# Nanobody design against a HicB-like antitoxin

The target is the HicB-like antitoxin of toxin-antitoxin system domain-containing protein from Hyphomicrobiales.

Target sequence: MPFAHAVLHEENGAFGISFPDFPGCITGADSEEEAIRKADEVLTFHVGGMLEDGEVLPVRRSLRELLADPETREALSDGVLFLARYELPRKSIRINISMDETLIEAIDRAAEHANQSRSGFLADAARQRIRDLLKAE

Starting nanobody, numbered sequentially: QVQLQESGGGLVQAGGSLRLSCAASGSQLSLDSYTWYRQAPGKQREWVATMLRRSLISYASSVEGRFTLSRDNAKNTVYLQMNSLKPEDTAVYYCNLYKGWTFYWGQGTQVTVSS

The predicted pose of the binder on its target:
Amino acid sequence: MPFAHAVLHEENGAFGISFPDFPGCITGADSEEEAIRKADEVLTFHVGGMLEDGEVLPVRRSLRELLADPETREALSDGVLFLARYELPRKSIRINISMDETLIEAIDRAAEHANQSRSGFLADAARQRIRDLLKAE
Amino acid sequence: QVQLQESGGGLVQAGGSLRLSCAASGSQLSLDSYTWYRQAPGKQREWVATMLRRSLISYASSVEGRFTLSRDNAKNTVYLQMNSLKPEDTAVYYCNLYKGWTFYWGQGTQVTVSS
């Protein structure tokens, strides 16, 4: 399983998780335990979303490389470093689906508004639905 | 300098609705996690909902199904739609942006839900 460095930061009772090599991946939580638990899940979803959008994953820096970055060192003065794990999607496969024509048109309009492809929009919606169903259990 | 301004709070009866707004100035849209917190008198600040860039919205269990987070990138504004309000939702609501290892907080907007 690949890893990325993560930083836990607390201020005013708020807990934040950020990832120096994935700067758009940030989450918050009510407690330290919840934040750490969410880190792997949020990172996996973020990486999946990047790949679905056709983005290239950043090179993950070593601890030495991160500590050579003055901005990262400053952040760590108030934060705690840990490793988060993420799953890579195995590969994109082509599937055939049938849907109502009016729904497909609505999907395409929504995807355009969100600056996404049709497949990117559908993948995001499916991930969210799966996550919702898992929470219900 | 990043500045956040909350609005939309007020007094509402139980079962009612409010929409809170958080307008951000001086920030770039593309980086950000936007989070709502709330704090009732004498209690610790409680996380309500977080929006990551476009992949994940999450809610505290106490508000899931009743609150909806959304975003207007053109206006650099995040919204919290609060439906089916309960007296226990009474709190000061704060918008928070986590960017560059720094929390940015608004001044808060009061929500009061009467029975």

All structures and binding outcomes here are computed predictions, and none comes from an assay.

## 1. Positions 31, 50 and 52

The binder's leucine 31 changes to isoleucine in CDR1, with threonine 50 to serine and leucine 52 to phenylalanine in CDR2. The calculation disfavors this candidate, so the starting design remains the baseline. Neither docks convincingly, leaving no contacts to explain the difference.

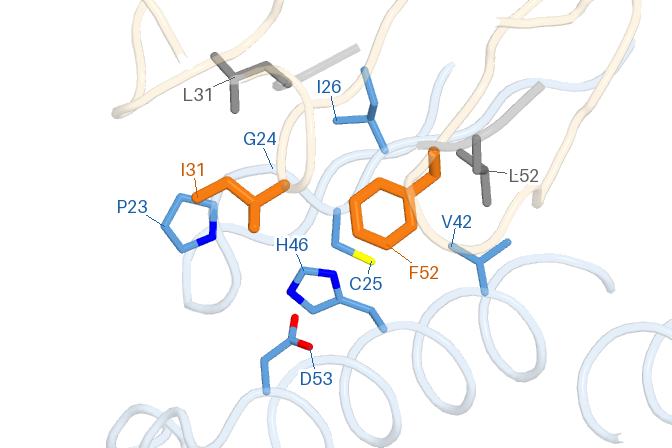
Leucine 52 to phenylalanine and leucine 31 to isoleucine are shown with target Ile26, Val42 and His46, with old side chains gray, new ones orange and target residues blue. Throughout, dashed lines are the polar contacts of just the one model drawn; only those that persist from model to model count as bonds in the text.

## 2. Positions 33 and 100

Serine 33 to glycine in CDR1, with glycine 100 to arginine in CDR3, is favored and becomes the baseline. A reliable pose emerges, in which Gly33 grazes target Ile26 and Arg100 forms a salt bridge with Glu71 on a target helix. That charge pair may help anchor CDR3.

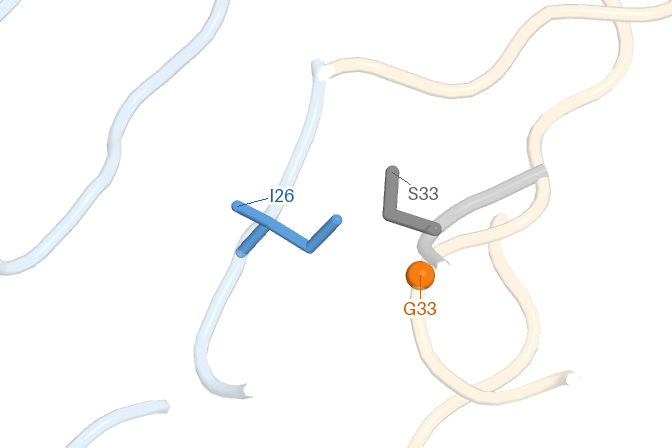
Serine 33 to glycine is shown with target Ile26.

## 3. Positions 56 and 103

Leucine 56 to isoleucine in CDR2 and phenylalanine 103 to asparagine in CDR3 are strongly disfavored together, and both are dropped. In the baseline, Leu56 rests against target Phe45, while Phe103 covers target His9, Ala14 and nearby residues. The candidate has no dependable pose, possibly because small, polar asparagine cannot replace the ring's surface.

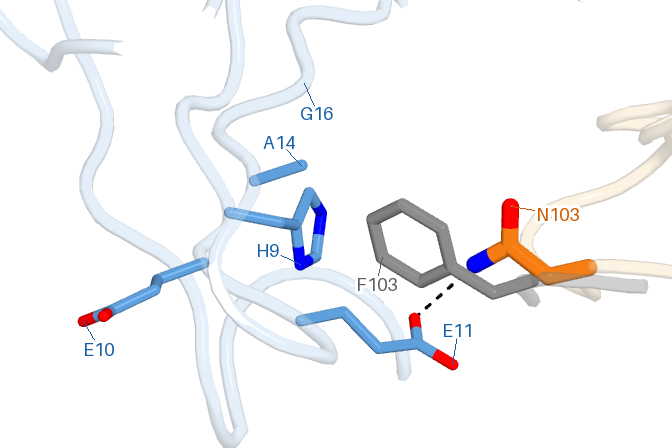
Phenylalanine 103 to asparagine is shown with target His9, Glu11 and Ala14.

## 4. Positions 56 and 100

Leucine 56 becomes methionine and arginine 100 reverts to glycine. The calculation disfavors the pair, and the baseline stands. Docking becomes uncertain. Glycine cannot make the salt bridge to target Glu71, a plausible cause, although the more flexible side chain facing target Phe45 may contribute.

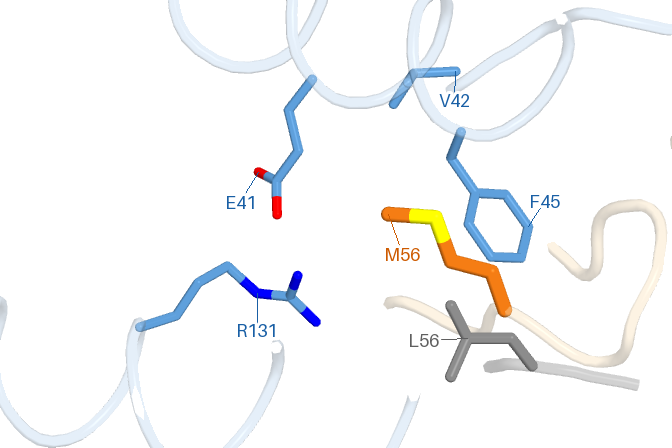
Leucine 56 to methionine is shown with target Glu41, Val42 and Phe45.

## 5. Positions 33 and 98

Glycine 33 to proline, with tyrosine 98 to asparagine in CDR3, is heavily disfavored and is discarded. Baseline Tyr98 hydrogen-bonds to target His9 and lies across the strand residues Ser18 and Ile26. No clear pose survives. Asparagine probably falls short of this surface, and proline may constrain CDR1 beside target Ile26.

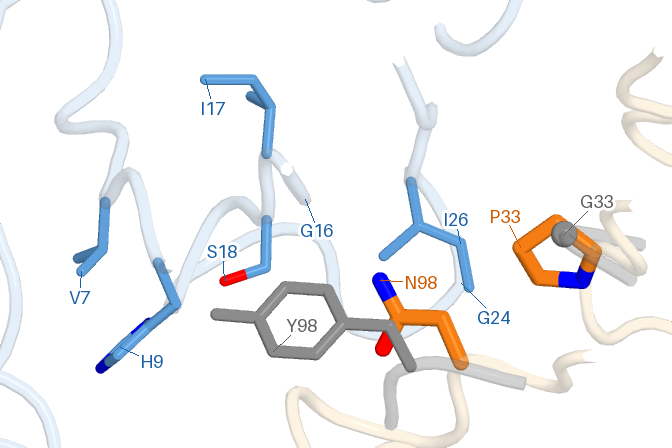
Tyrosine 98 to asparagine and glycine 33 to proline are overlaid on the earlier pose with target His9, Ser18 and Ile26.

## 6. Positions 54, 56 and 102

This candidate changes arginine 54 and leucine 56 to tyrosine in CDR2, and threonine 102 to arginine in CDR3. It is favored by the calculation and replaces the baseline.

Position 54 gives up a salt bridge to target Asp53. Its new ring lies on the target's helical patch of Phe45, His46, Gly49 and Met50, and hydrogen-bonds to Glu55. Tyr56 keeps the contact with target Phe45, extends it to Val42 and hydrogen-bonds to Glu41. Arg102 pairs with target Glu74, where threonine had no lasting contact. Aromatic coverage of this largely nonpolar helix face is a plausible benefit, but no substitution is tested alone.

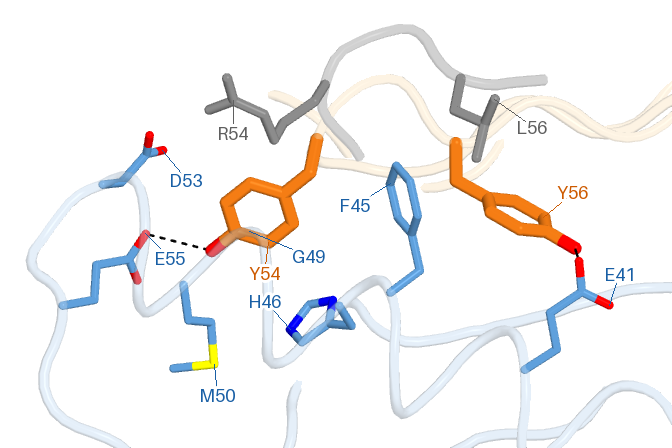
Arginine 54 and leucine 56, each changed to tyrosine, are shown with target Glu41, Phe45, His46 and Met50.

## 7. Positions 53, 101 and 103

Arginine 53 to threonine in CDR2 accompanies tryptophan 101 to glycine and phenylalanine 103 to tyrosine in CDR3. The calculation strongly disfavors the set, and none is kept. In the baseline, Arg53 pairs with target Glu55, Trp101 contacts target His9, Ser18, Glu71 and Ala75, and Phe103 lies over target His9 and Ala14. Disturbing these together may explain why the pose becomes unreliable.

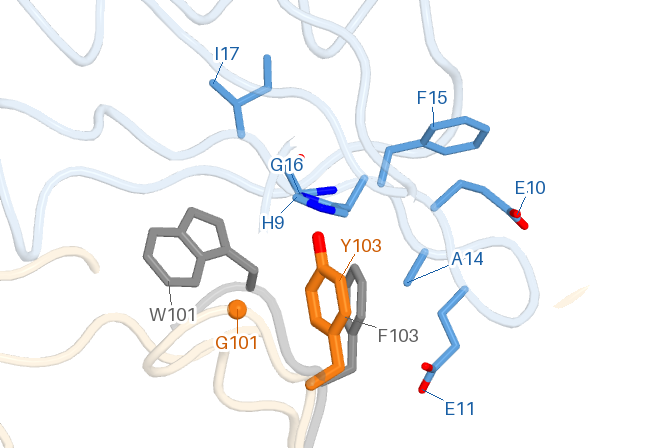
Phenylalanine 103 to tyrosine and tryptophan 101 to glycine are overlaid on the earlier pose with target His9, Glu11 and Ala14.

## 8. Positions 52, 55 and 103

Leucine 52 to alanine and serine 55 to glycine in CDR2, with phenylalanine 103 to tyrosine, are strongly favored and form the new baseline. The pose shifts. Ala52 retains contact with target Ile26 but not Val42, and Gly55, like the serine, only brushes target Phe45.

Tyr103 makes no persistent contact, giving up the patch that phenylalanine covered. The framework engages nearby instead: binder Gln44 hydrogen-bonds to target Asn12, and binder Arg45 pairs with target Glu11. Smaller CDR2 side chains may permit this seating, though the individual contributions are unresolved.

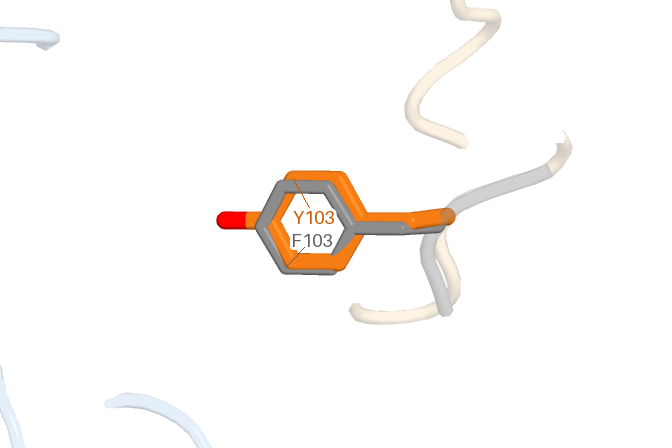
Phenylalanine 103 to tyrosine is shown with the old binder overlaid on the new pose and no target residue near enough to draw.

## 9. Positions 53 and 58

Changing arginine 53 to tyrosine and serine 58 to aspartate, both in CDR2, is sharply disfavored, leaving the baseline in place. Tyr53 preserves the contacts with target Gly24 and His46. Asp58 trades serine's hydrogen bonds to target Thr27 and the Gly28 backbone for a salt bridge to Lys38. Binder Arg45 loses target Glu11, and binder Glu46 approaches the like-charged target Asp30. The new salt bridge apparently cannot offset these changes.

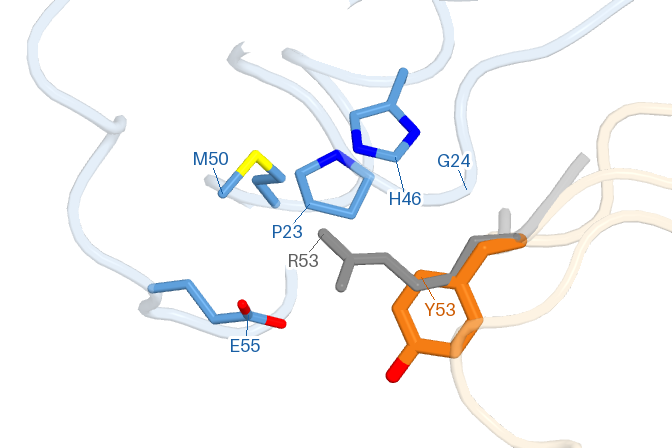
Arginine 53 to tyrosine is shown with target Gly24, His46 and Glu55.

## 10. Positions 52 and 54

Alanine 52 and tyrosine 54 both become phenylalanine. The candidate is strongly disfavored and is set aside. Phe52 leaves target Ile26 for Val42, Phe45 and His46, while Phe54 loses target Phe45 and the hydrogen bond to Glu55. Framework bonds to target Asn12 also disappear. The bulk at position 52 may displace its neighbor and tilt the binder.

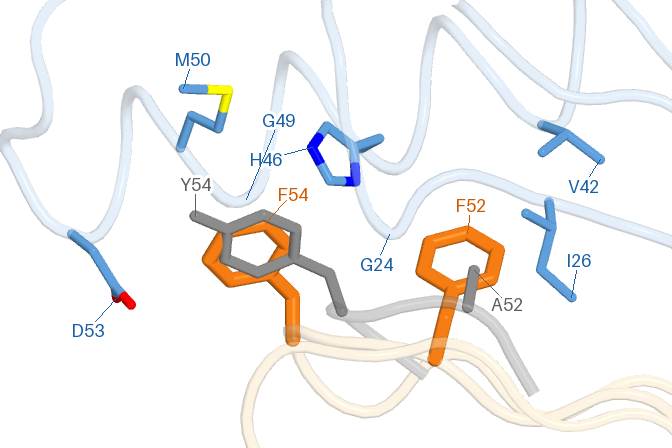
Tyrosine 54 and alanine 52, each changed to phenylalanine, are shown with target Ile26, Val42, His46 and Met50.

## 11. Positions 31, 33 and 98

Leucine 31 to proline, glycine 33 to glutamine and tyrosine 98 to asparagine are together heavily disfavored, so the baseline holds. Position 31 has no stable contact in either form. Gln33 presses on target Ile26, but Asn98 loses tyrosine's contacts with target Ser18 and Ile26, and framework bonds to target Glu11 and Asn12 break. As in candidate 5, removing the ring at 98 is a possible cause.

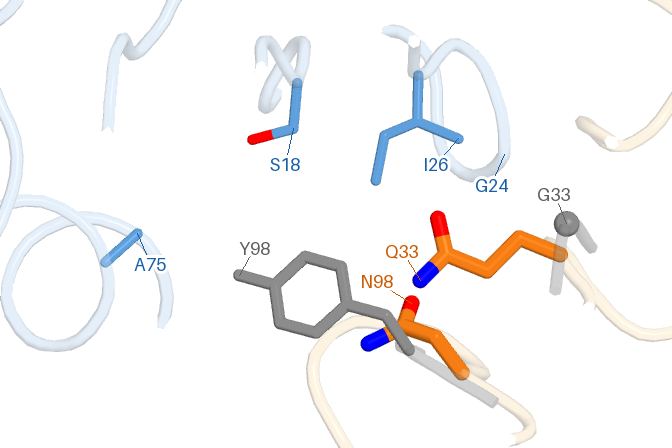
Glycine 33 to glutamine and tyrosine 98 to asparagine are shown with target Ser18, Gly24 and Ile26.

## 12. Positions 54 and 101

The calculation favors tyrosine 54 to phenylalanine combined with tryptophan 101 to glycine, and both enter the baseline. Phe54 covers the same helical patch without the hydrogen bond to target Glu55, suggesting that the ring matters more than the hydroxyl. Gly101 gives up tryptophan's packing on target Val7, Pro20, Glu71 and Ala75, while Arg100 settles against target Glu71.

These mostly lost contacts do not readily explain the gain. Both substitutions appeared in disfavored candidates, so their effects seem to depend on context.

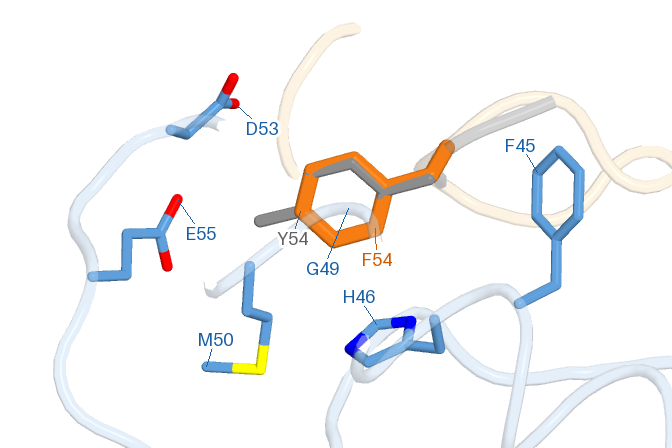
Tyrosine 54 to phenylalanine is shown with target Phe45, His46, Gly49 and Met50.

## 13. Positions 53 and 98

Arginine 53 to threonine with tyrosine 98 to histidine is disfavored and not retained. Thr53 keeps the backbone hydrogen bond to target Gly24 and adds another, but loses packing on His46 and the salt bridge that arginine now makes with Glu55. His98 touches target Ile26 instead of Ser18. Either change could be responsible.

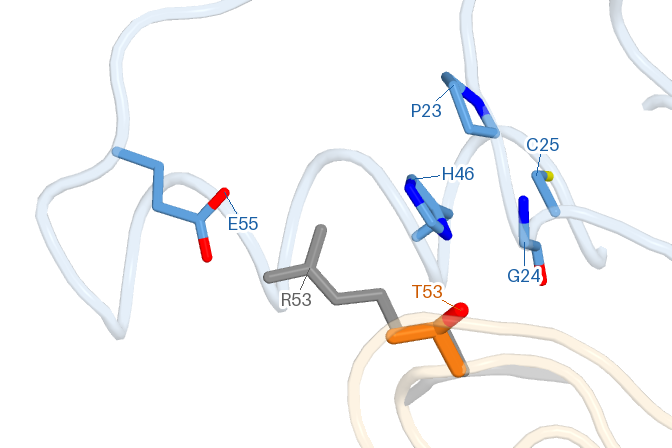
Arginine 53 to threonine is shown with target Gly24, His46 and Glu55.

## 14. Positions 34 and 53

Tyrosine 34 to tryptophan in CDR1 is paired with arginine 53 to threonine. The calculation disfavors this too, and the baseline is unchanged. Either ring at 34 only skims target Ile26. Thr53 hydrogen-bonds to target Gly24 and His46, but this apparently does not compensate for the missing salt bridge to Glu55.

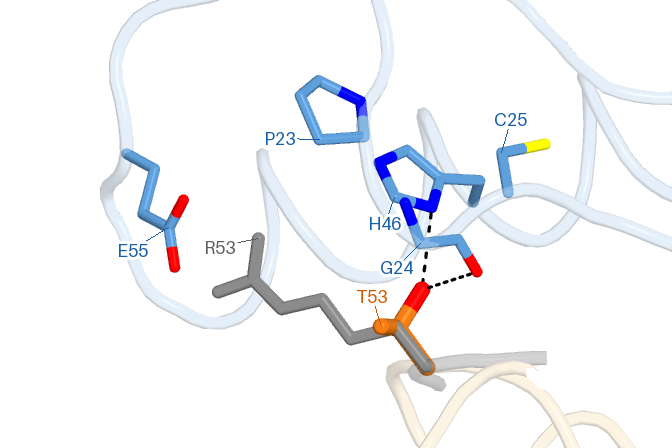
Arginine 53 to threonine is shown with target Pro23, Gly24, His46 and Glu55.

## 15. Positions 32, 34 and 58

Aspartate 32 to asparagine in CDR1, tyrosine 34 to tryptophan and serine 58 to aspartate are disfavored as a group and are dropped. The CDR1 residues remain marginal to target Gly24 and Ile26. Asp58 again exchanges hydrogen bonds to the target strand for a salt bridge with Lys38, while Phe54 slips off target Phe45. The echo of candidate 9 suggests that serine helps hold the binder in register.

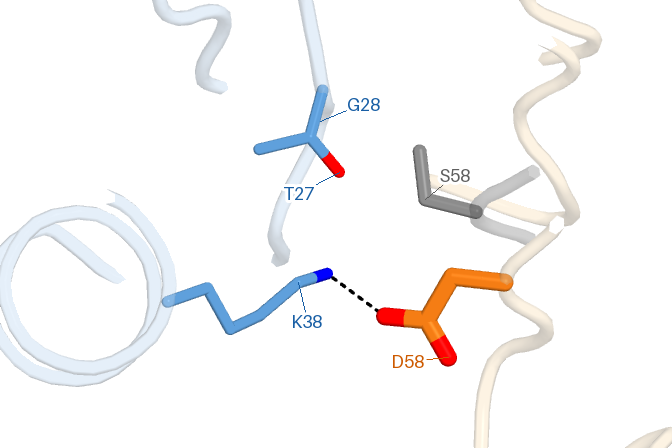
Serine 58 to aspartate is shown with target Thr27, Gly28 and Lys38.

## 16. Positions 32 and 53

Aspartate 32 to asparagine, with arginine 53 to threonine, is disfavored by the calculation, and the baseline stays. Asn32 loses a faint contact with target Gly24. Thr53 holds that glycine but engages neither target His46 nor Glu55. Every candidate carrying Thr53 is disfavored, consistent with a role for arginine's length and charge.

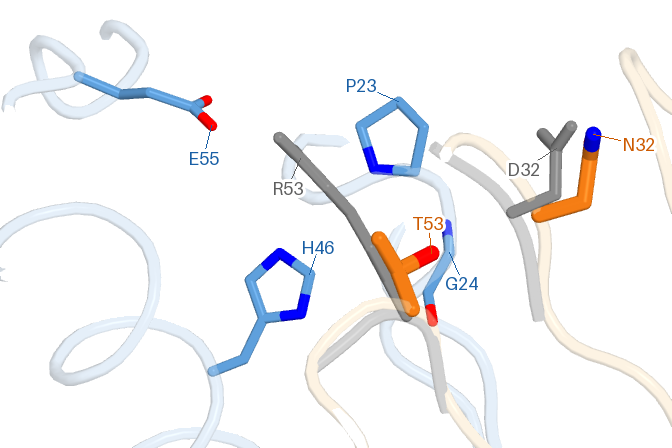
Arginine 53 to threonine and aspartate 32 to asparagine are shown with target Gly24, His46 and Glu55.

## The final design and what the target wants

Candidate 12 is the best overall, with a confidently modelled interface, and the calculation strongly favors it over the start. It carries Gly33, Ala52, Phe54, Gly55, Tyr56, Arg100, Gly101, Arg102 and Tyr103.

Final sequence: QVQLQESGGGLVQAGGSLRLSCAASGSQLSLDGYTWYRQAPGKQREWVATMARFGYISYASSVEGRFTLSRDNAKNTVYLQMNSLKPEDTAVYYCNLYKRGRYYWGQGTQVTVSS

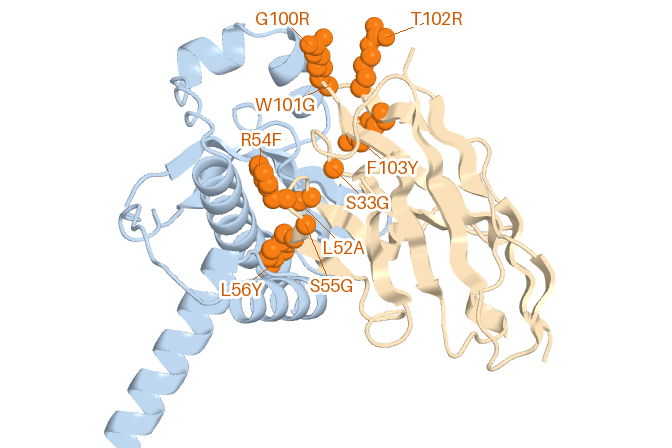
The final complex is shown with the target pale blue, the binder pale orange and side chains that differ from the start as orange spheres.

The predictions favor an interface centered on CDR2, although every inference rests on combined substitutions. Aromatic rings at binder positions 54 and 56 cover the target helix from Glu41 to Met50, with the Tyr56 hydroxyl reaching Glu41. Small side chains suit the adjoining target strand: binder Thr50 and Ala52 meet Ile26, and binder Ser58 hydrogen-bonds to Thr27 and Gly28. Position 53 suits a long, positive side chain that reaches target Glu55 while its backbone pairs with Gly24.

In CDR3, the predictions favor tyrosine at 98 against target Ser18 and arginine at 100 against target Glu71. Framework Gln44, Arg45, Trp47 and Ser61 complete the modelled interface around target Asn12, Ala14 and Gly28 to Asp30.

The calculation argues against phenylalanine at binder position 52, threonine or tyrosine at 53, aspartate at 58, and smaller polar residues at 98.